Substitutions in a minibinder against an IclR family regulator

The target is an IclR family transcriptional regulator from Pseudorhizobium.

Target sequence: MPIDYCLDPHQPVKATPPGSVYAEQFDLMRECDRMLVRLAEETRETAQMCLLEGNKYTVAMMREGLRPFRISASIGELVSIPWTASGRLLLAHLSDQEILDFIPAEDFVLPNGERLDPREFTAQVRKASQDGYFTFNSVVENFTHCFAAPIHRADGVCIATLCLVAPREDGLRNLDGYLASLTRASREISEKLGFHNSSGAANSSFQG

Starting binder sequence: MSRRLSEEERRAVEEIMRRFFPLYFDSLKYVRENIPDKEDRKVLFRAIHIFLERAMEILEEMLEQ

Predicted starting complex, target first:
């Protein structure tokens, strides 16, 4: 059953994985859990670790801050990728056309019934990949602001995200601090997985 | 809590932790696939998550000795 929780978005099907796959999944999950505890303590906001499952998104693990628990209503459920901040990070290794083929067309209809332009979504993926994070006001719960930062495998593929979810006013007021905590945390995990970021020199201070 | 774990005992704790994650994800998948009512799923997802959270807290505390 471990393959059902595979971190490779191109291999969602069931298979019996080799023993090294189990070790990699454990390393990710344990490090993420530790980091979620630290993020929730540092920011007092809900911290989440998020994955792809099939062609959907799911909140895989979470540590609550001071927020009421109703935000965790999405844990375990499958969510349309365009509805999420993490969706702008988890597909960055795909071309724009591959992204559009991957996401069901109906998933671009938001919870309020509005249609997100798929080209706008892919543009956001490209920008988030350049920035190393993505934030927006939640389209699922409009009173919250979401922050996402990528966890990279050694080959540079984003296999998971760390996320913060805060009340909108608090998130916007603490934007820089929350992003600093979040991106530092995701970078630390990525480095432990073997990722060594050699991206643009102008952003080296951002990488820690 | 005053006793430090041996290296062998630490490896055993880590092996126990490794076994919890597949069980956790399998349990989430089972609820998603077999429980049709959304509100019932919410309750079960929360229970499964709290179980993992508490188990990890205990086991990590043992490793911090």
């Amino acid at each position: 059953m471990p393959i059902d929780y595979c971190l490779d978005p191109h291999q969602p099907v069931k298979a019996t994985p080799p023993g090294s796959v189990y070790a990699e999944q454990f390393d990710l999950m344990r490090e993420c859990d530790r980091m979620l505890v630290r993020l929730a303590e540092e920011t007092r906001e809900t911290a989440q670790m998020c994955l792809l499952e099939g062609n959907k998104y799911t909140v895989a693990m979470m540590r609550e801050g001071l927020r009421p628990f109703r935000i965790s209503a999405s844990i375990g459920e499958l969510v349309s990728i365009p509805w999420t901040a993490s969706g702008r990070l988890l597909l960055a290794h795909l071309s724009d056309q591959e992204i559009l083929d991957f996401i069901p067309a109906e998933d671009f209809v938001l919870p309020n019934g509005e249609r997100l332009d798929p080209r706008e979504f892919t543009a956001q993926v490209r920008k988030a990949s350049q920035d190393g994070y993505f934030t927006f006001n939640s389209v699922v719960e409009n009173f919250t602001h979401c922050f996402a930062a990528p966890i990279h495998r050694a080959d540079g593929v984003c296999i998971a995200t760390l996320c913060l979810v805060a009340p909108r006013e608090d998130g916007l007021r603490n934007l820089d601090g929350y992003l600093a905590s979040l991106t530092r945390a995701s970078r630390e995990i990525s480095e432990k997985l073997g990722f060594h970021n050699s991206s643009g020199a102008a952003n080296s201070s951002f990488q820690g | 809590m005053s006793r430090r774990l041996s290296e062998e005992e630490r490896r055993a704790v880590e092996e126990i932790m490794r076994r919890f994650f597949p069980l956790y994800f399998d349990s989430l998948k089972y609820v998603r696939e077999n429980i049709p009512d959304k509100e019932d799923r919410k309750v079960l997802f929360r229970a499964i998550h709290i179980f993992l959270e508490r188990a990890m807290e205990i086991l990590e505390e043992m490793l911090e000795q």

All structures and effects on binding described here come from computation, and none has been measured.

1. The first round makes three substitutions in the starting binder's second helix: R41→N, R46→Y and E60→V. R41 forms a salt bridge with target E77, R46 with target E64, and E60 with target R30 and R34. Computed binding goes down sharply, and the starting sequence remains the working design. The variant cannot be placed reliably on the target. Removing several charge pairs at once probably costs too much, although their shares cannot be separated.

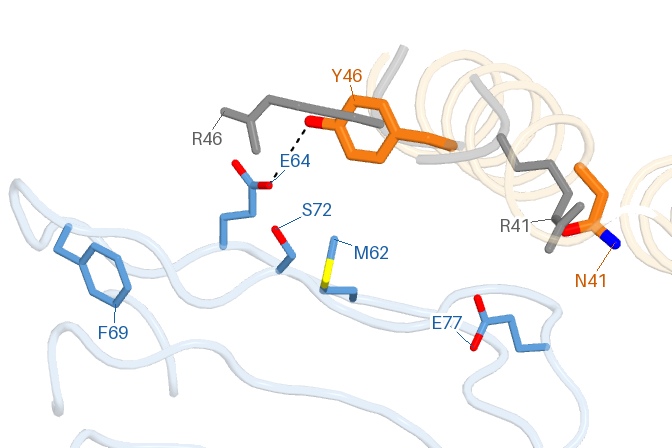
Binder R46→Y and R41→N near target E64, F69 and E77, with old side chains in gray, new ones in orange and target residues in blue. The close-ups each come from a single predicted structure, whose polar contacts are dashed; the text follows the consensus of the predictions, so the two can differ.

2. This round combines Y24→L, R41→Y and K42→I. Binder Y24 hydrogen-bonds to the backbone of target A60, R41 pairs with target E77, and K42 has no lasting contact. Computed binding goes far down, and no dependable complex emerges. Leucine has no hydroxyl to offer the backbone and tyrosine has no positive charge, so the loss of either polar link may be responsible.

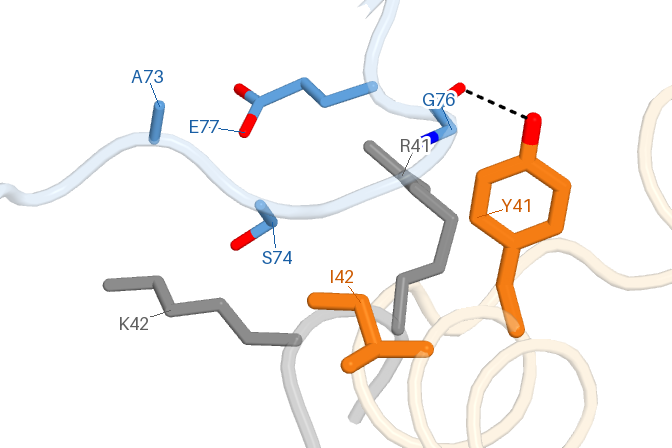
Binder R41→Y and K42→I beside target A73, S74, G76 and E77.

3. The substitutions are F21→E, M56→Q and E57→Q. Binder F21 lies against target F26 and M29, M56 grazes target D33 and R63, and E57 forms a salt bridge with that arginine. Computed binding goes down. The binder shifts, bringing its Q56 against target D33 and its Y24 against target M29, while Q57 has no stable partner. E21 still meets target F26 and M29, and a carboxylate probably suits these nonpolar neighbors poorly.

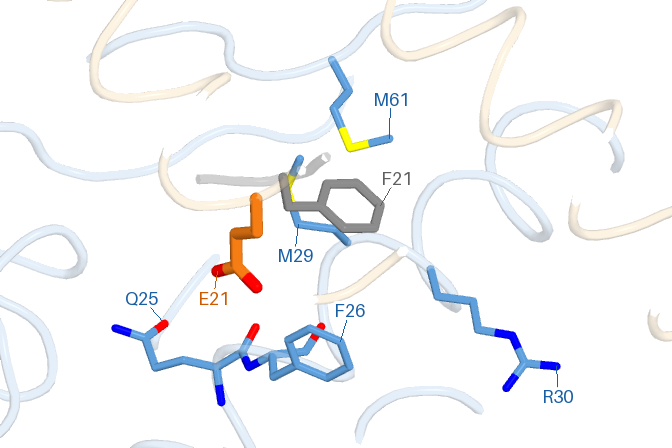
Binder F21→E among target F26, M29, R30 and M61.

4. M17→I, R18→K and R32→K alter the first helix. Binder M17 touches target F26 and R30, and R18 also touches F26. Binder R32 pairs with target E53, hydrogen-bonds to the target's G76 backbone and rests on its L78. With these substitutions, computed binding goes down. Most contacts survive, and binder Y24 and F25 gain contact with target M61, but K32 no longer reaches L78. That loss may matter, though the contacts offer no clear explanation.

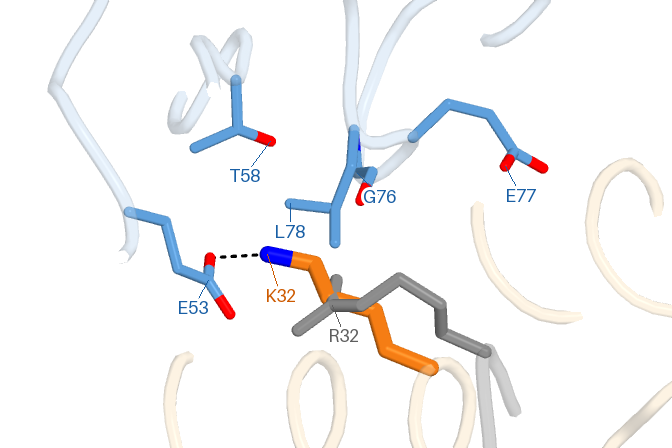
Binder R32→K with target E53, G76 and L78.

5. The round introduces F25→D, F45→V and E60→Q. Binder F25 covers target M29 and A60, F45 lies along the target's I75–E77 loop, and E60 pairs with target R30 and R34. Computed binding goes down by a wide margin. The binder's placement becomes uncertain, plausibly because each helix gives up an aromatic contact while a charged anchor is also neutralized.

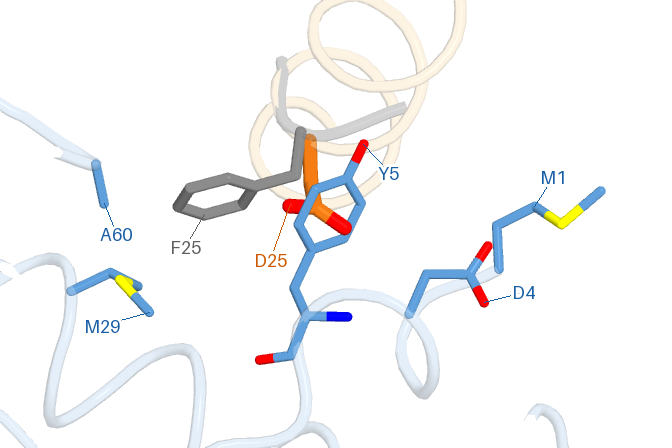
Binder F25→D near target M29 and A60, with the variant overlaid on the working design's pose.

6. Next come R18→L, P22→Y and F25→V. Binder R18 touches target F26, P22 has no consistent partner, and F25 contacts target M29 and A60. Together they send computed binding down. In a shifted arrangement, L18 retains the F26 contact and the new binder Y22 meets the target's own Y22, but V25 loses steady contact. Valine is probably too short to reach the surface that phenylalanine covers.

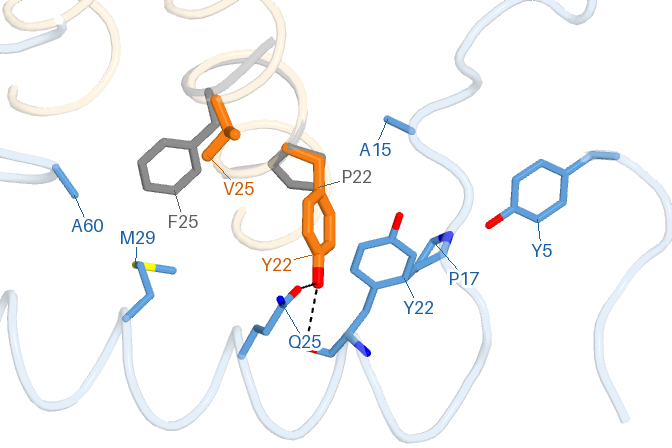
Binder P22→Y and F25→V with target Y22, Q25, M29 and A60.

7. F25→L is combined with R41→M and R46→H. Binder F25 sits on target M29 and A60, while the two arginines pair with target E77 and E64, respectively. Here computed binding goes down. L25 only brushes A60, and neither M41 nor H46 holds a contact. Reduced nonpolar coverage and the missing salt bridges are both likely contributors.

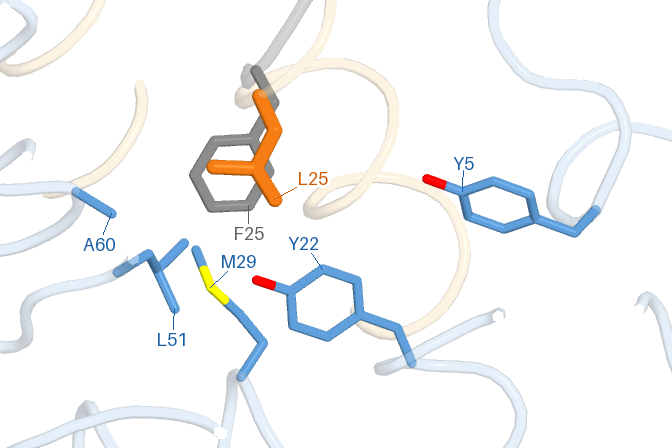
Binder F25→L near target Y22, M29, L51 and A60.

8. This round tests F25→D, R46→K and L63→K. Binder F25 contacts target M29 and A60, R46 pairs with target E64, and L63 lightly touches target R30. Computed binding goes down, so the starting sequence is still the working design. D25 and K46 lack stable partners, and K63 puts a positive charge beside target R30. The binder moves: its K29 gains a salt bridge to target E53, but its M17 and E60 let go of R30. Charge repulsion may compound the loss of the aromatic ring.

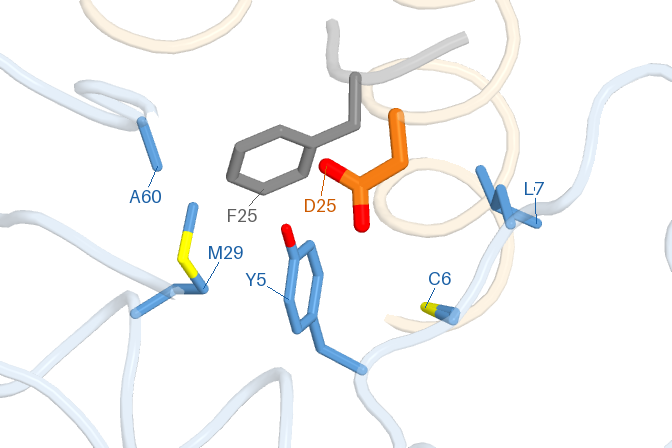
Binder F25→D with target Y5, M29 and A60.

9. The binder receives F25→W, L28→R and E53→Q. Its F25 rests on target M29 and A60, L28 skims target A60 and G76, and its E53 leans on target R63. Computed binding goes up, and this variant becomes the working design. As the binder resettles, W25 extends its contacts to target Y22 and L51. R28 hydrogen-bonds to target T58 and the backbone of V59 and A60, Q53 bonds to the target's M62 backbone, and binder R18 pairs with target D27. The broader ring and new polar links probably help, but no substitution can be credited alone.

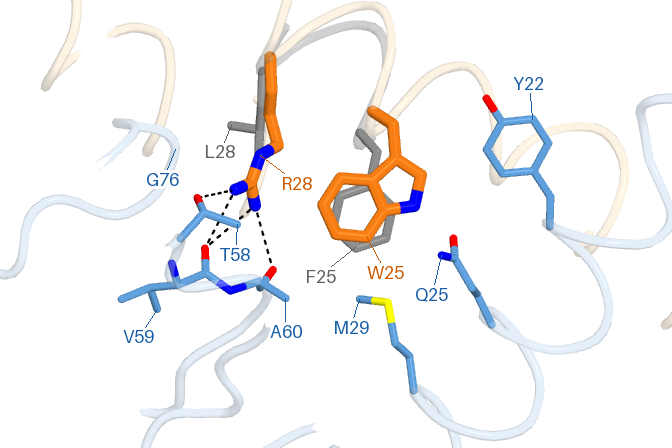
Binder F25→W and L28→R with target Y22, M29, T58, V59 and A60.

10. P22→H, H49→Y and Q53→S are made in the new working design. There, binder P22 touches target Y22, H49 contacts target M61, M62 and I75, and Q53 lies against target R63. Both H49 and Q53 hydrogen-bond to the M62 backbone. The combination brings computed binding down. H22 and Y49 preserve their predecessors' contacts, whereas S53 bonds to R63 in place of M62, and binder R18 loses its salt bridge to target D27. Serine's short reach may account for part of the decline.

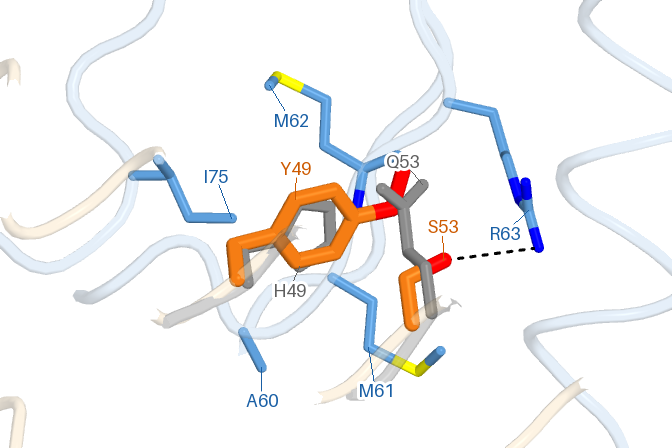
Binder H49→Y and Q53→S beside target M61, M62, R63 and I75.

11. The substitutions are F20→A, P22→L and H49→W. Binder F20 has no regular target contact, P22 touches target Y22, and H49 sits against target M61, M62 and I75 while bonding to the M62 backbone. Computed binding goes up, and all three are carried forward. L22 and W49 keep the same partners. Elsewhere, binder R28 gains a salt bridge with target E53, M17 regains target R30, and R18 trades target D27 for Y22. Tryptophan may fill its site more fully while still donating a hydrogen bond, but its effect is not isolated.

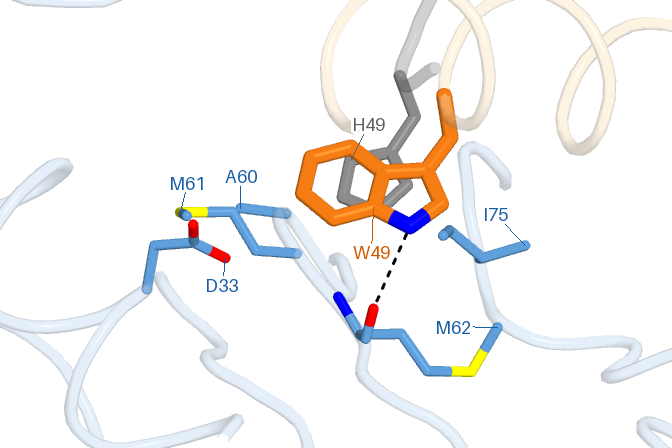
Binder H49→W with target M61, M62 and I75.

12. This round applies R28→K, F45→N and E57→D. Binder R28 links target E53, T58 and the V59 backbone and touches G76. Binder F45 covers target I75–E77, and E57 pairs with target R63. Relative to the working design, computed binding goes down. D57 keeps the salt bridge, but K28 makes only glancing contacts, and N45 engages just I75, though with a backbone hydrogen bond. Lysine probably cannot reproduce arginine's branched bonding, and asparagine covers less of the loop.

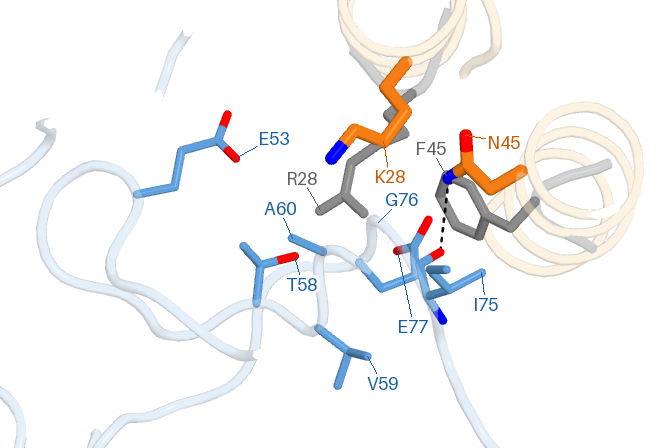
Binder R28→K and F45→N near target E53, T58, V59 and I75–E77.

13. K42→I, Q53→Y and E60→Q alter the second helix. Binder K42 touches target I71, Q53 rests on target R63, and E60 pairs with target R30. Computed binding goes down steeply. The binder is repositioned, with I42 on target I75, Y53 on target F26 and R30, and Q60 bonded to target D27. Binder E14 also loses its salt bridge to R30. A bulky ring at position 53, together with the lost charge at 60, may disturb the alignment of both helices.

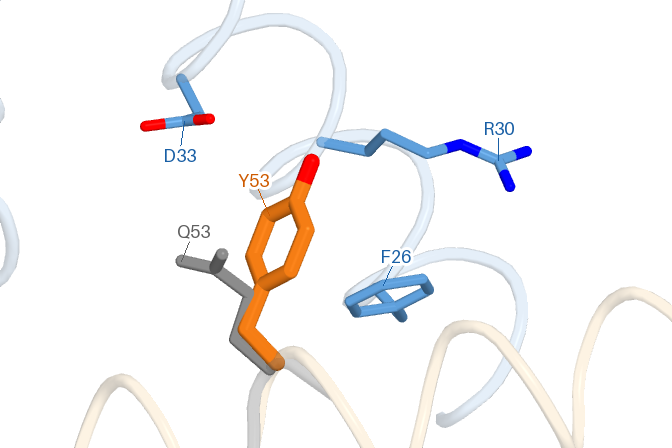
Binder Q53→Y with target F26, R30 and D33, with the earlier binder overlaid on the new pose.

14. The round brings together M17→I, F21→Y and W49→Y. Binder M17 touches target F26 and R30, F21 touches target M29, and W49 lies against target M61, M62 and I75. Computed binding goes down for this variant. I17 loses R30, yet Y21 adds target F26 and R30, and Y49 keeps all of tryptophan's partners. The contacts do not readily explain the result, although tyrosine's smaller ring may cover the site at position 49 less well.

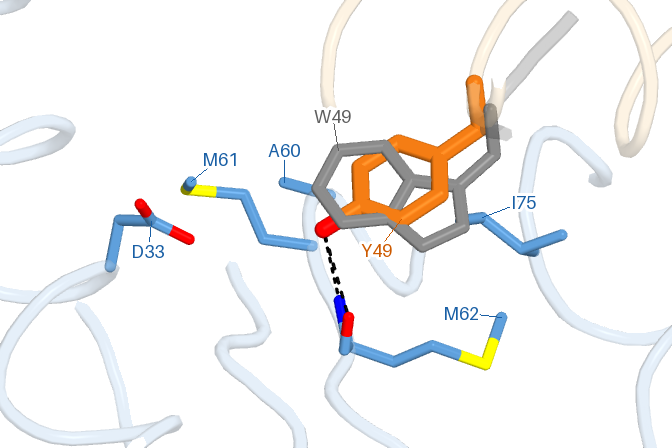
Binder W49→Y beside target M61, M62 and I75.

15. The binder receives F21→P, R28→L and R32→K. Its F21 contacts target M29, and both arginines pair with target E53 while hydrogen-bonding to nearby target backbone. Computed binding goes down greatly, and the working design stands. No trustworthy bound arrangement is found. Proline probably distorts the first helix, and leucine cannot supply the polar bonds of R28.

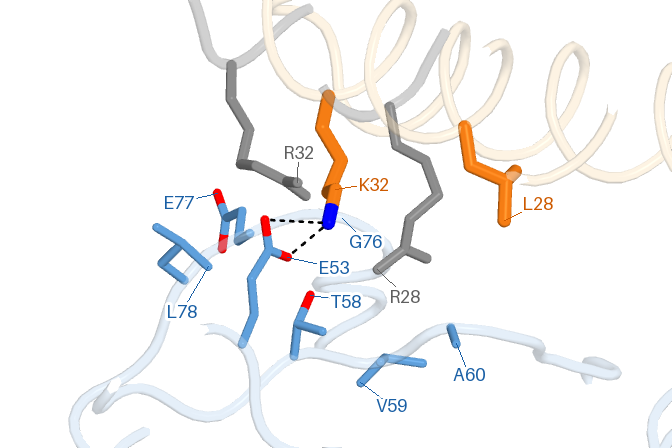
Binder R32→K and R28→L with target E53, T58, V59, G76 and L78.

The best design is that of round 11, which carries F20→A, P22→L, F25→W, L28→R, H49→W and E53→Q. Its computed binding is far above that of the starting binder, and its interface is predicted with confidence.

Final binder sequence: MSRRLSEEERRAVEEIMRRAFLLYWDSRKYVRENIPDKEDRKVLFRAIWIFLQRAMEILEEMLEQ

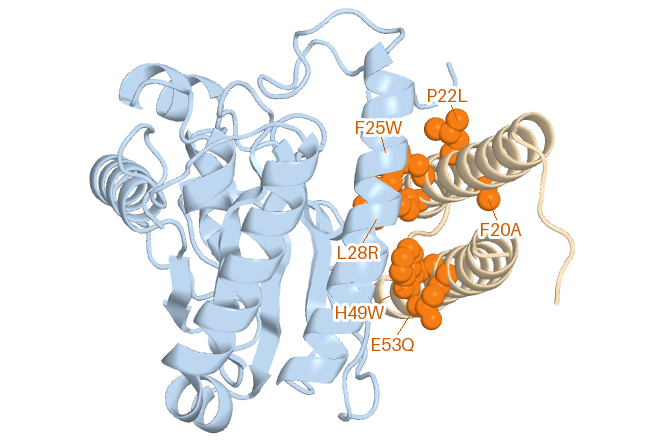
The final complex, with the target in pale blue, the binder in pale orange and the substituted side chains as orange spheres.

The predictions favor large nonpolar side chains on both helices, with the caveat that every substitution was tested alongside others. Binder W25 covers target L51 and A60, while W49 covers target M61, M62 and I75 and bonds to the M62 backbone. Binder M17 and F21 meet the target helix at F26 and M29, and F45 lies along the target's I75–E77 loop.

The favored polar contacts come from binder Y24, which bonds to the target's A60 backbone, and from arginines at 28 and 32, which share target E53 and also bond to backbone. Complementary charges complete the interface: binder R41 and R46 face target E77 and E64, binder E14 and E60 face target R30, and binder E57 faces target R63. The predictions disfavor combinations that shrink position 25 or make it acidic, put an acid or proline at 21, replace the arginine at 28, place tyrosine at 49 or 53, or remove several salt bridges together.